Researcher: The target is the catalytic domain-containing protein of a resolvase/invertase-type recombinase from Nocardia, possibly just one domain of it.

Target sequence: MTLKPIAVGYLRRDIAGVAQPWNETQIRSLARRLGYNLAKTVVFGASTAHPVPELIEAARRAKADAVIVPSVTHFDGNAVPGELTRVVDVVTVSPEETYARWSLNPTRWSDHTPDPT

Starting nanobody: QVQLVESGGGLVQTGGSLRLSCAASGRTSSIYAMGWFRQAPGKEREFVSSIIMSDGMRFYANSVKGRFTISRDNAKNTVYLQMNSLKAEDTAVYYCAAPSLPHYRAYLIELFDYWGQGTQVTVSS

Structure prediction before any mutation:
Amino acid sequence: MTLKPIAVGYLRRDIAGVAQPWNETQIRSLARRLGYNLAKTVVFGASTAHPVPELIEAARRAKADAVIVPSVTHFDGNAVPGELTRVVDVVTVSPEETYARWSLNPTRWSDHTPDPT
Amino acid sequence: QVQLVESGGGLVQTGGSLRLSCAASGRTSSIYAMGWFRQAPGKEREFVSSIIMSDGMRFYANSVKGRFTISRDNAKNTVYLQMNSLKAEDTAVYYCAAPSLPHYRAYLIELFDYWGQGTQVTVSS
């Protein structure tokens, strides 16, 4: 039984290039410092058709609370995808920041009132 | 036990900047994190940014990343929110808040028990 939140690493090998082993080390090191149990690191290449949906599925299977990436350059558009932060925190190594996951449903109406919007 | 007082709100044009401050007093040695939430008329109170006081790890809502920067001054038990490139959708009452207990998700609204009175930020075209 683990008390630590689970993280999944993520990187694009075509973005990391020769730095990939260093990026993987940085992800492991940051996970350890922040108190995550790093389940695995997902590595996709340029030919992966739908990297964000596949990453979301990998995070779901691992029951991850966070995805850890070297930087936002590993996402198309150099930005954290909104659909990813709907389900996990996204932690960047450089700079060291966390993009907080967000709530889709207000809790104060969950029992009796339909979503007013 | 902990009192939070915001300052720095006001009226600013789109593209402008404001700097909010939040000073904590009382039992400040127990403050794990401090942060900012905001609430626009007719909307839910939402997370903006927070910072862990001991190590400086910063948290941002995706909607403000790149535009807002949180910082801390531990000697003064104060946090600052620098808001740049302001947009009309940033108009809200901004609340300083602190959780009562440590948590690795230092942005979950239900964990924040200490709240300031709020400061109005209005972004006009």

Where is the site?

Modeller: It centers on the target's strand from Glu97 to Tyr99 and the adjoining loop residues, with Leu34, Pro5, Tyr36, Asp65 and Asp89 nearby. Numbering runs sequentially along each chain, without an antibody scheme. The structures and all effects on binding are computed, and none has been measured.

Researcher: The first candidate is Tyr104→Ala in the binder's CDR3. The tyrosine rests against target Pro5, Tyr36 and Asp65, and hydrogen-bonds to that aspartate. What happens?

Modeller: Predicted affinity is lower, and the nanobody cannot be placed reliably. A methyl group probably cannot cover the surface that the ring does. The starting sequence remains the working design.

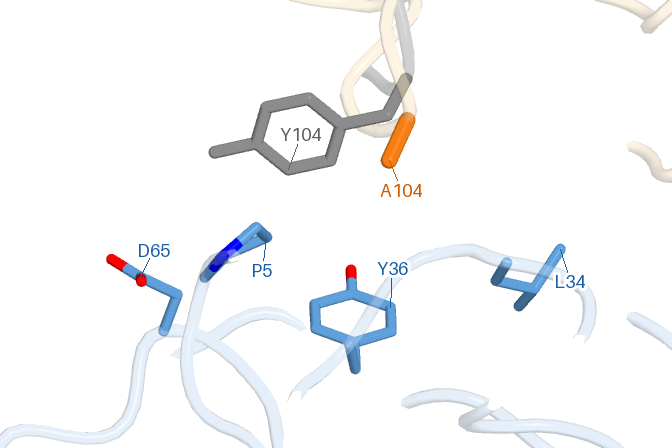
Tyr104→Ala near Pro5, Leu34, Tyr36 and Asp65, with the old side chain gray, the new one orange and target residues blue. In every panel, a dashed line is a polar contact in that particular model; only those that persist from model to model count as bonds in the text.

Researcher: What about Asp55→Tyr in CDR2, with Pro99→Ile and Leu101→Gly in CDR3? None of the old residues has a lasting target contact.

Modeller: This is a better predicted binder and becomes the working design. Tyr55 reaches target Leu34, while Ile99 and Gly101 make no persistent contact. Binder Asn62 loses its hydrogen bond to the backbone of target Val80. A ring against leucine could add nonpolar contact, but the three mutations share the credit.

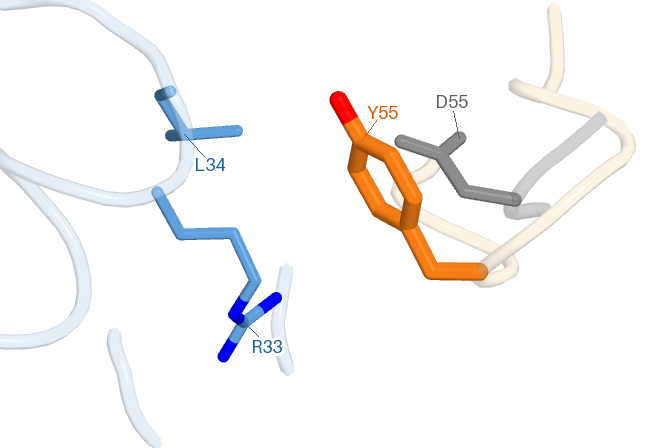
Asp55→Tyr beside target Arg33 and Leu34.

Researcher: And Ile99→Ala, replacing a CDR3 residue that stays clear of the target?

Modeller: It is predicted to improve binding, so Ala99 is carried forward. Alanine makes no regular contact either, though the nanobody sits differently. The contacts don't explain the gain; perhaps a small side chain lets the loop settle more easily.

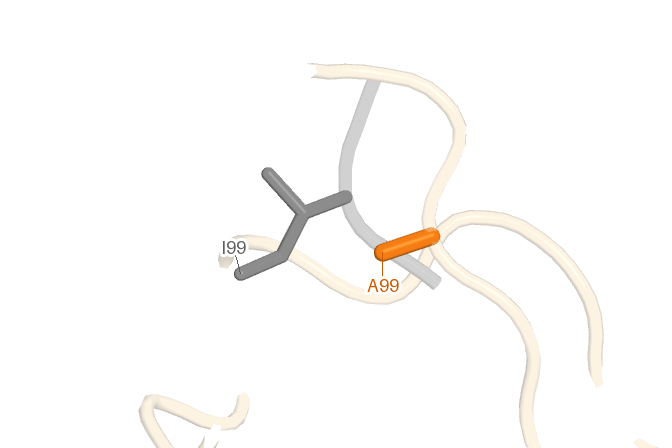
Ile99→Ala, with no target residue close enough to draw.

Researcher: Take Met57→Val, Arg58→Asn and Phe59→Trp in CDR2. Met57 touches target Leu34 and Glu96 through Thr98. Arg58 forms a salt bridge with Glu97 and a backbone hydrogen bond with Thr98, which Phe59 also touches.

Modeller: Predicted affinity is far lower, with no trustworthy arrangement of the complex. The set removes a positive charge and reshapes a stretch lying along the target's strand. Any of the three could be responsible, and none is kept.

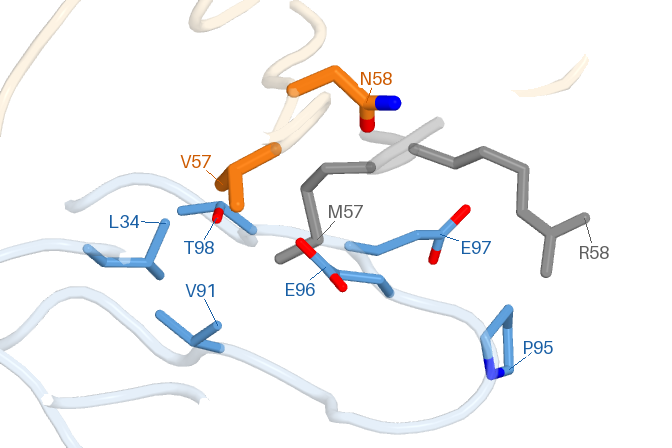
Met57→Val and Arg58→Asn near target Leu34, Val91 and Pro95 through Thr98.

Researcher: How does Arg105→Tyr fare? This CDR3 arginine sits close to another positive charge, target Arg101.

Modeller: It is computed to be strongly unfavorable, and the binding mode becomes uncertain. Removing a like charge might be expected to help, so the contacts don't account for this. Arg105 stays.

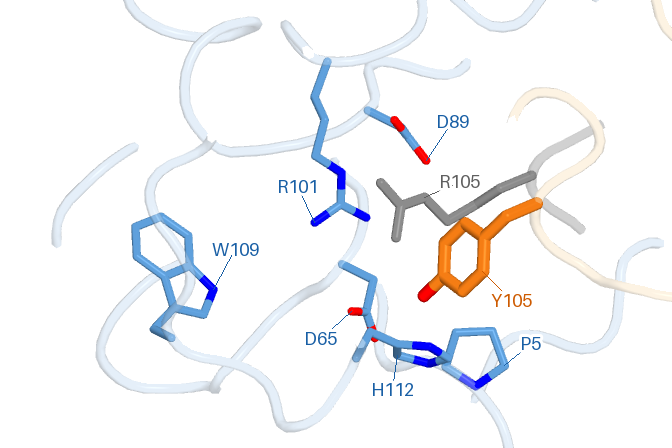
Arg105→Tyr near target Asp65, Asp89, Arg101 and Trp109.

Researcher: Consider Arg58→Tyr alone, at the CDR2 residue that pairs with target Glu97 and bonds to the Thr98 backbone.

Modeller: That is a much poorer predicted binder, without a dependable placement. Tyrosine could still make the backbone bond but cannot form a salt bridge, suggesting that the arginine side chain matters beside Glu97.

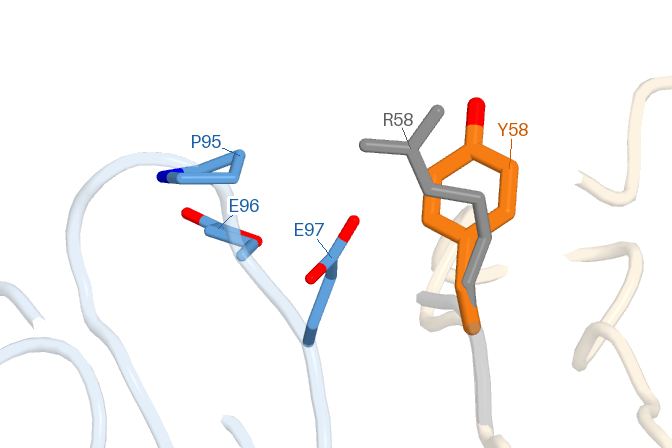
Arg58→Tyr laid onto the earlier design's pose, near target Pro95, Glu96 and Glu97.

Researcher: What of Phe59→Leu, Tyr104→Asn and Arg105→Ser? In the working design, Phe59 contacts target Thr98, Tyr104 contacts Pro5 and Tyr36, and Arg105 lies near Arg101.

Modeller: Together they are predicted to impair binding severely, leaving no credible complex. Losing aromatic surface in both loops is a plausible cause, though the serine's part cannot be separated out.

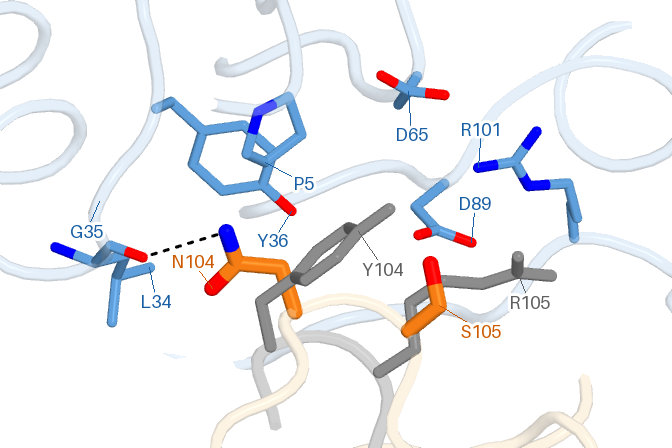
Tyr104→Asn and Arg105→Ser near target Pro5, Tyr36, Asp65, Asp89 and Arg101.

Researcher: Suppose the charge beside target Arg101 is reversed, with binder Arg105→Asp.

Modeller: Predicted affinity is much lower, and the docking is unresolved. Neither a neutral ring nor an opposite charge replaces this arginine. It may support the CDR3 conformation or suit the wider acidic surroundings, but its contacts establish neither idea.

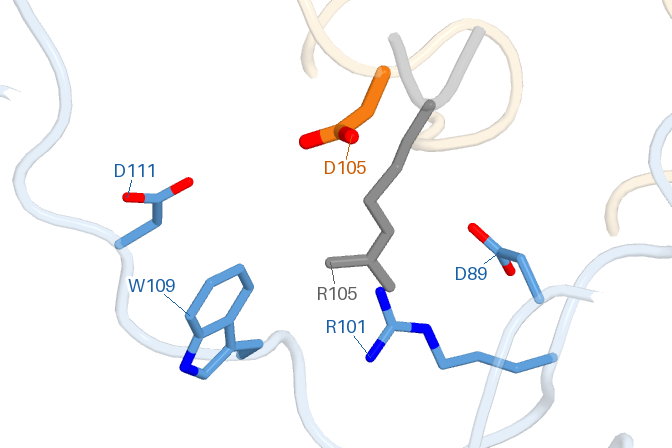
Arg105→Asp laid onto the earlier design's pose, near target Asp89, Arg101, Trp109 and Asp111.

Researcher: What does Phe59→Pro do in CDR2, where the ring lies against target Thr98?

Modeller: It is computed to be highly unfavorable, and no position on the target is convincing. Binder Arg58 and Tyr60, on either side, both pair with the target's backbone. Proline may distort that stretch as well as removing the ring.

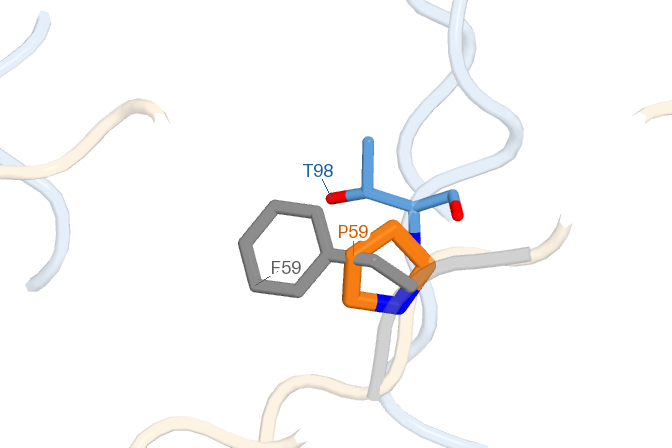
Phe59→Pro laid onto the earlier design's pose, beside target Thr98.

Researcher: Another candidate combines Tyr55→Leu, Phe59→Lys and Tyr104→Glu. Tyr55 only grazes target Leu34, Phe59 meets Thr98, and Tyr104 meets Pro5 and Tyr36.

Modeller: It is a far poorer predicted binder, whose interface cannot be read with confidence. Charges replace rings at largely nonpolar contacts, and Glu104 might also repel target Asp65. Which mutation costs most is unclear.

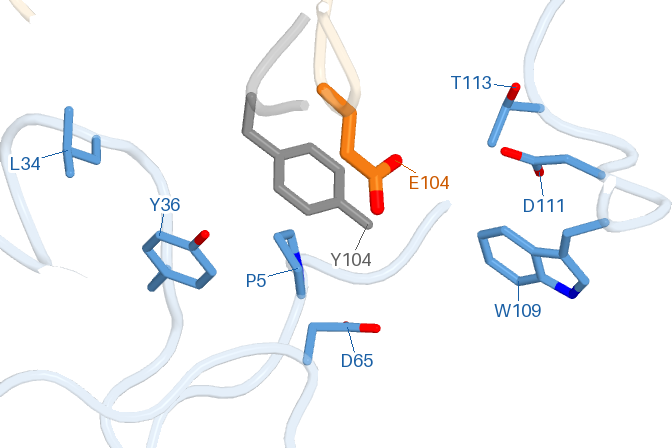
Tyr104→Glu laid onto the earlier design's pose, near target Pro5, Leu34, Tyr36 and Asp65.

Researcher: And Tyr107→Val in CDR3? The tyrosine hydrogen-bonds to target Asp89 and lies against it and Ala100.

Modeller: This is predicted to impair binding greatly, with no settled binding mode. Valine has neither the ring's reach nor its hydroxyl, and either loss could matter.

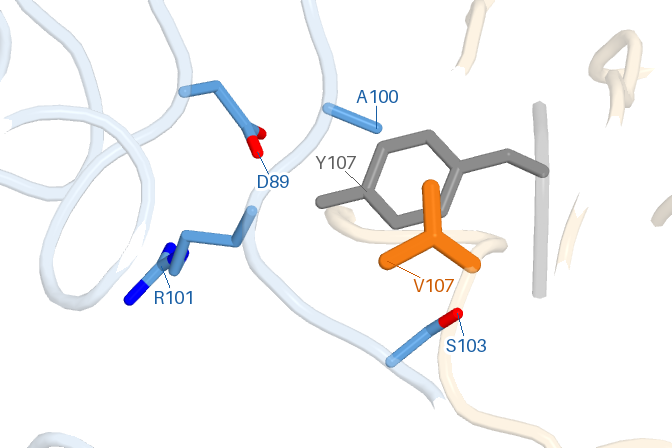
Tyr107→Val near target Asp89, Ala100, Arg101 and Ser103.

Researcher: How about Tyr104→Ser, at the CDR3 ring touching target Pro5 and Tyr36?

Modeller: Predicted affinity falls a long way, and the placement is unreliable. Serine offers a hydroxyl, but on a very short side chain. Taken with the alanine result, this suggests that the position needs size.

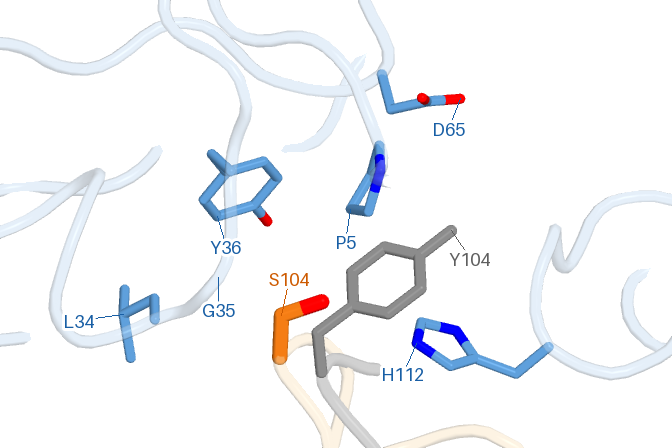
Tyr104→Ser near target Pro5, Leu34, Tyr36 and Asp65.

Researcher: Take Tyr104→Asn, Tyr107→Phe and Glu110→Gly, all in CDR3. Tyr104 touches target Pro5 and Tyr36, Tyr107 engages Asp89 and Ala100, and Glu110 has no consistent contact.

Modeller: The combination is computed to be very unfavorable and yields no clear complex. It removes the ring at 104 and the hydroxyl at 107, while glycine may loosen the loop. Their effects cannot be told apart here.

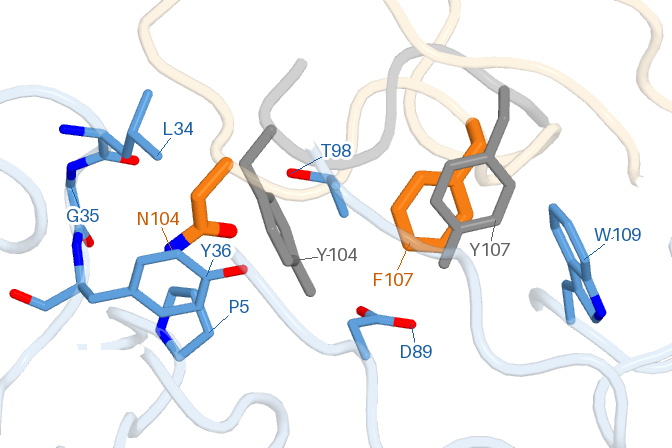
Tyr104→Asn and Tyr107→Phe near target Pro5, Tyr36, Asp89 and Thr98.

Researcher: What about Tyr55→Arg, Arg58→Lys and Arg105→Ser? Tyr55 brushes target Leu34, Arg58 holds Glu97 and the Thr98 backbone, and Arg105 neighbors Arg101.

Modeller: The result is a much poorer predicted binder, with its orientation in doubt. Lysine preserves the charge at 58, but this doesn't show whether it could substitute, since replacing Arg105 alone is already costly in the predictions.

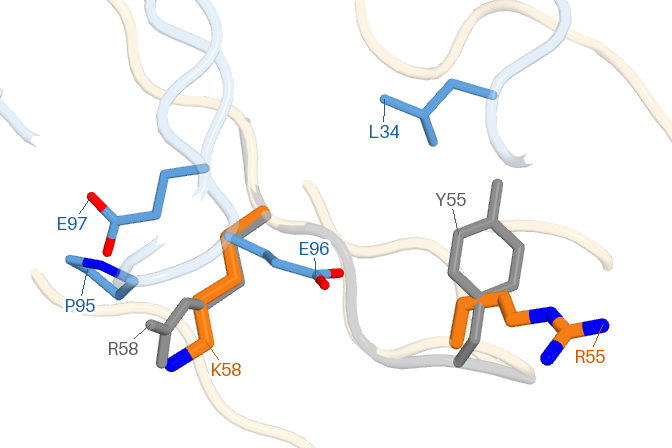
Tyr55→Arg and Arg58→Lys laid onto the earlier design's pose, near target Leu34, Pro95, Glu96 and Glu97.

Researcher: Consider Met57→His in CDR2. The methionine lies against target Leu34, Glu96, Glu97 and Thr98.

Modeller: Predicted affinity is far higher, and this becomes the working design. His57 still touches Leu34, Glu96 and Glu97, and adds hydrogen bonds to Glu96 and Thr98, including the Thr98 backbone. The nanobody repositions, and its Arg58 gains a backbone bond with target Glu96. Histidine probably suits this partly polar spot because its ring fills space while offering nitrogens for hydrogen bonding.

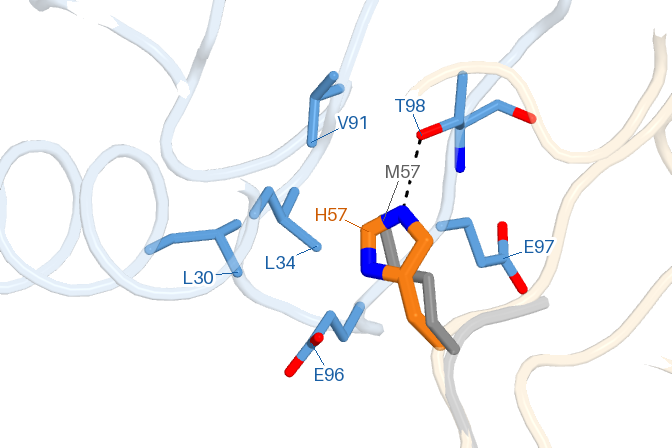
Met57→His among target Leu30, Leu34, Val91, Glu96, Glu97 and Thr98.

Researcher: What happens with Phe59→His, Tyr107→Thr and Leu108→Val? Phe59 contacts target Thr98, Tyr107 engages Asp89 and Ala100, and Leu108 in CDR3 touches Trp109.

Modeller: They are predicted to impair binding heavily, and the complex is poorly defined. All three side chains shrink, and threonine's hydroxyl probably cannot reach as far as tyrosine's. No single mutation can be blamed.

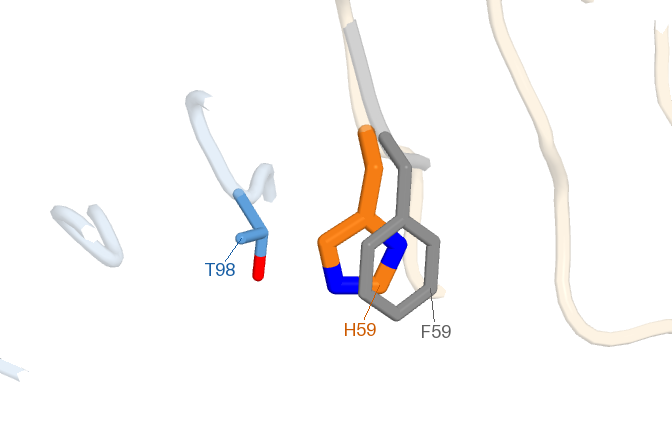
Phe59→His laid onto the earlier design's pose, beside target Thr98.

Researcher: And Tyr107→Phe by itself, at the CDR3 residue that touches target Ala100 and hydrogen-bonds to Asp89?

Modeller: It is computed to be strongly unfavorable. The ring still meets Asp89 and Ala100, but the hydrogen bond is gone. The nanobody moves, bringing its Tyr104 against target Leu34 and Gly35. Only the hydroxyl is removed, so its bond to Asp89 is likely important, which fits the valine result too.

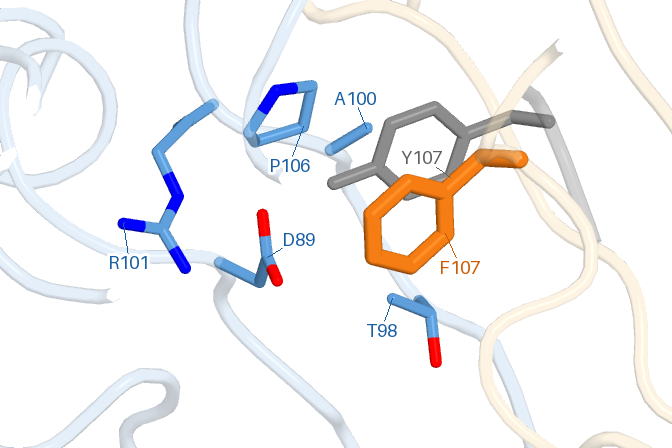
Tyr107→Phe near target Asp89, Thr98, Ala100, Arg101 and Pro106.

Researcher: Which design is best overall?

Modeller: The one carrying Asp55→Tyr, Met57→His, Pro99→Ala and Leu101→Gly relative to the start. Its predicted affinity is far higher, and its interface is modelled with confidence.

Final sequence: QVQLVESGGGLVQTGGSLRLSCAASGRTSSIYAMGWFRQAPGKEREFVSSIIMSYGHRFYANSVKGRFTISRDNAKNTVYLQMNSLKAEDTAVYYCAAASGPHYRAYLIELFDYWGQGTQVTVSS

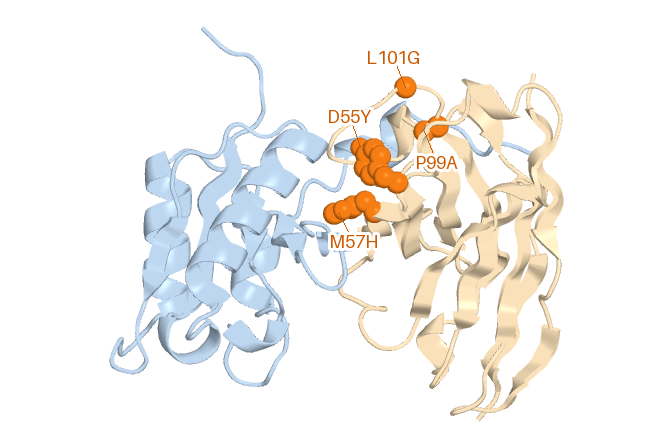
The whole final complex, with the target pale blue, the binder pale orange and side chains that differ from the start as orange spheres.

Researcher: What does this target want from a binder?

Modeller: The predictions favor backbone pairing along target Glu96 to Ala100, supplied by binder Arg58 and framework Tyr60. Beside that pairing, they favor a hydrogen-bonding histidine at 57 and arginine at 58 for the salt bridge to target Glu97. Phe59 covers target Thr98, although proline is its only replacement tested alone. Tyr55 meets target Arg33 and Leu34, with its individual value unknown.

In CDR3, they favor a large ring at 104 against target Pro5, Tyr36 and Asp65, and tyrosine at 107 with its hydroxyl on target Asp89. Arg105 is worth keeping despite the neighboring positive charge, and alanine is preferred to isoleucine at 99. The changes to avoid, by these predictions, are small residues at 104, loss of the hydroxyl at 107, proline within the paired stretch, and replacing either arginine without further evidence.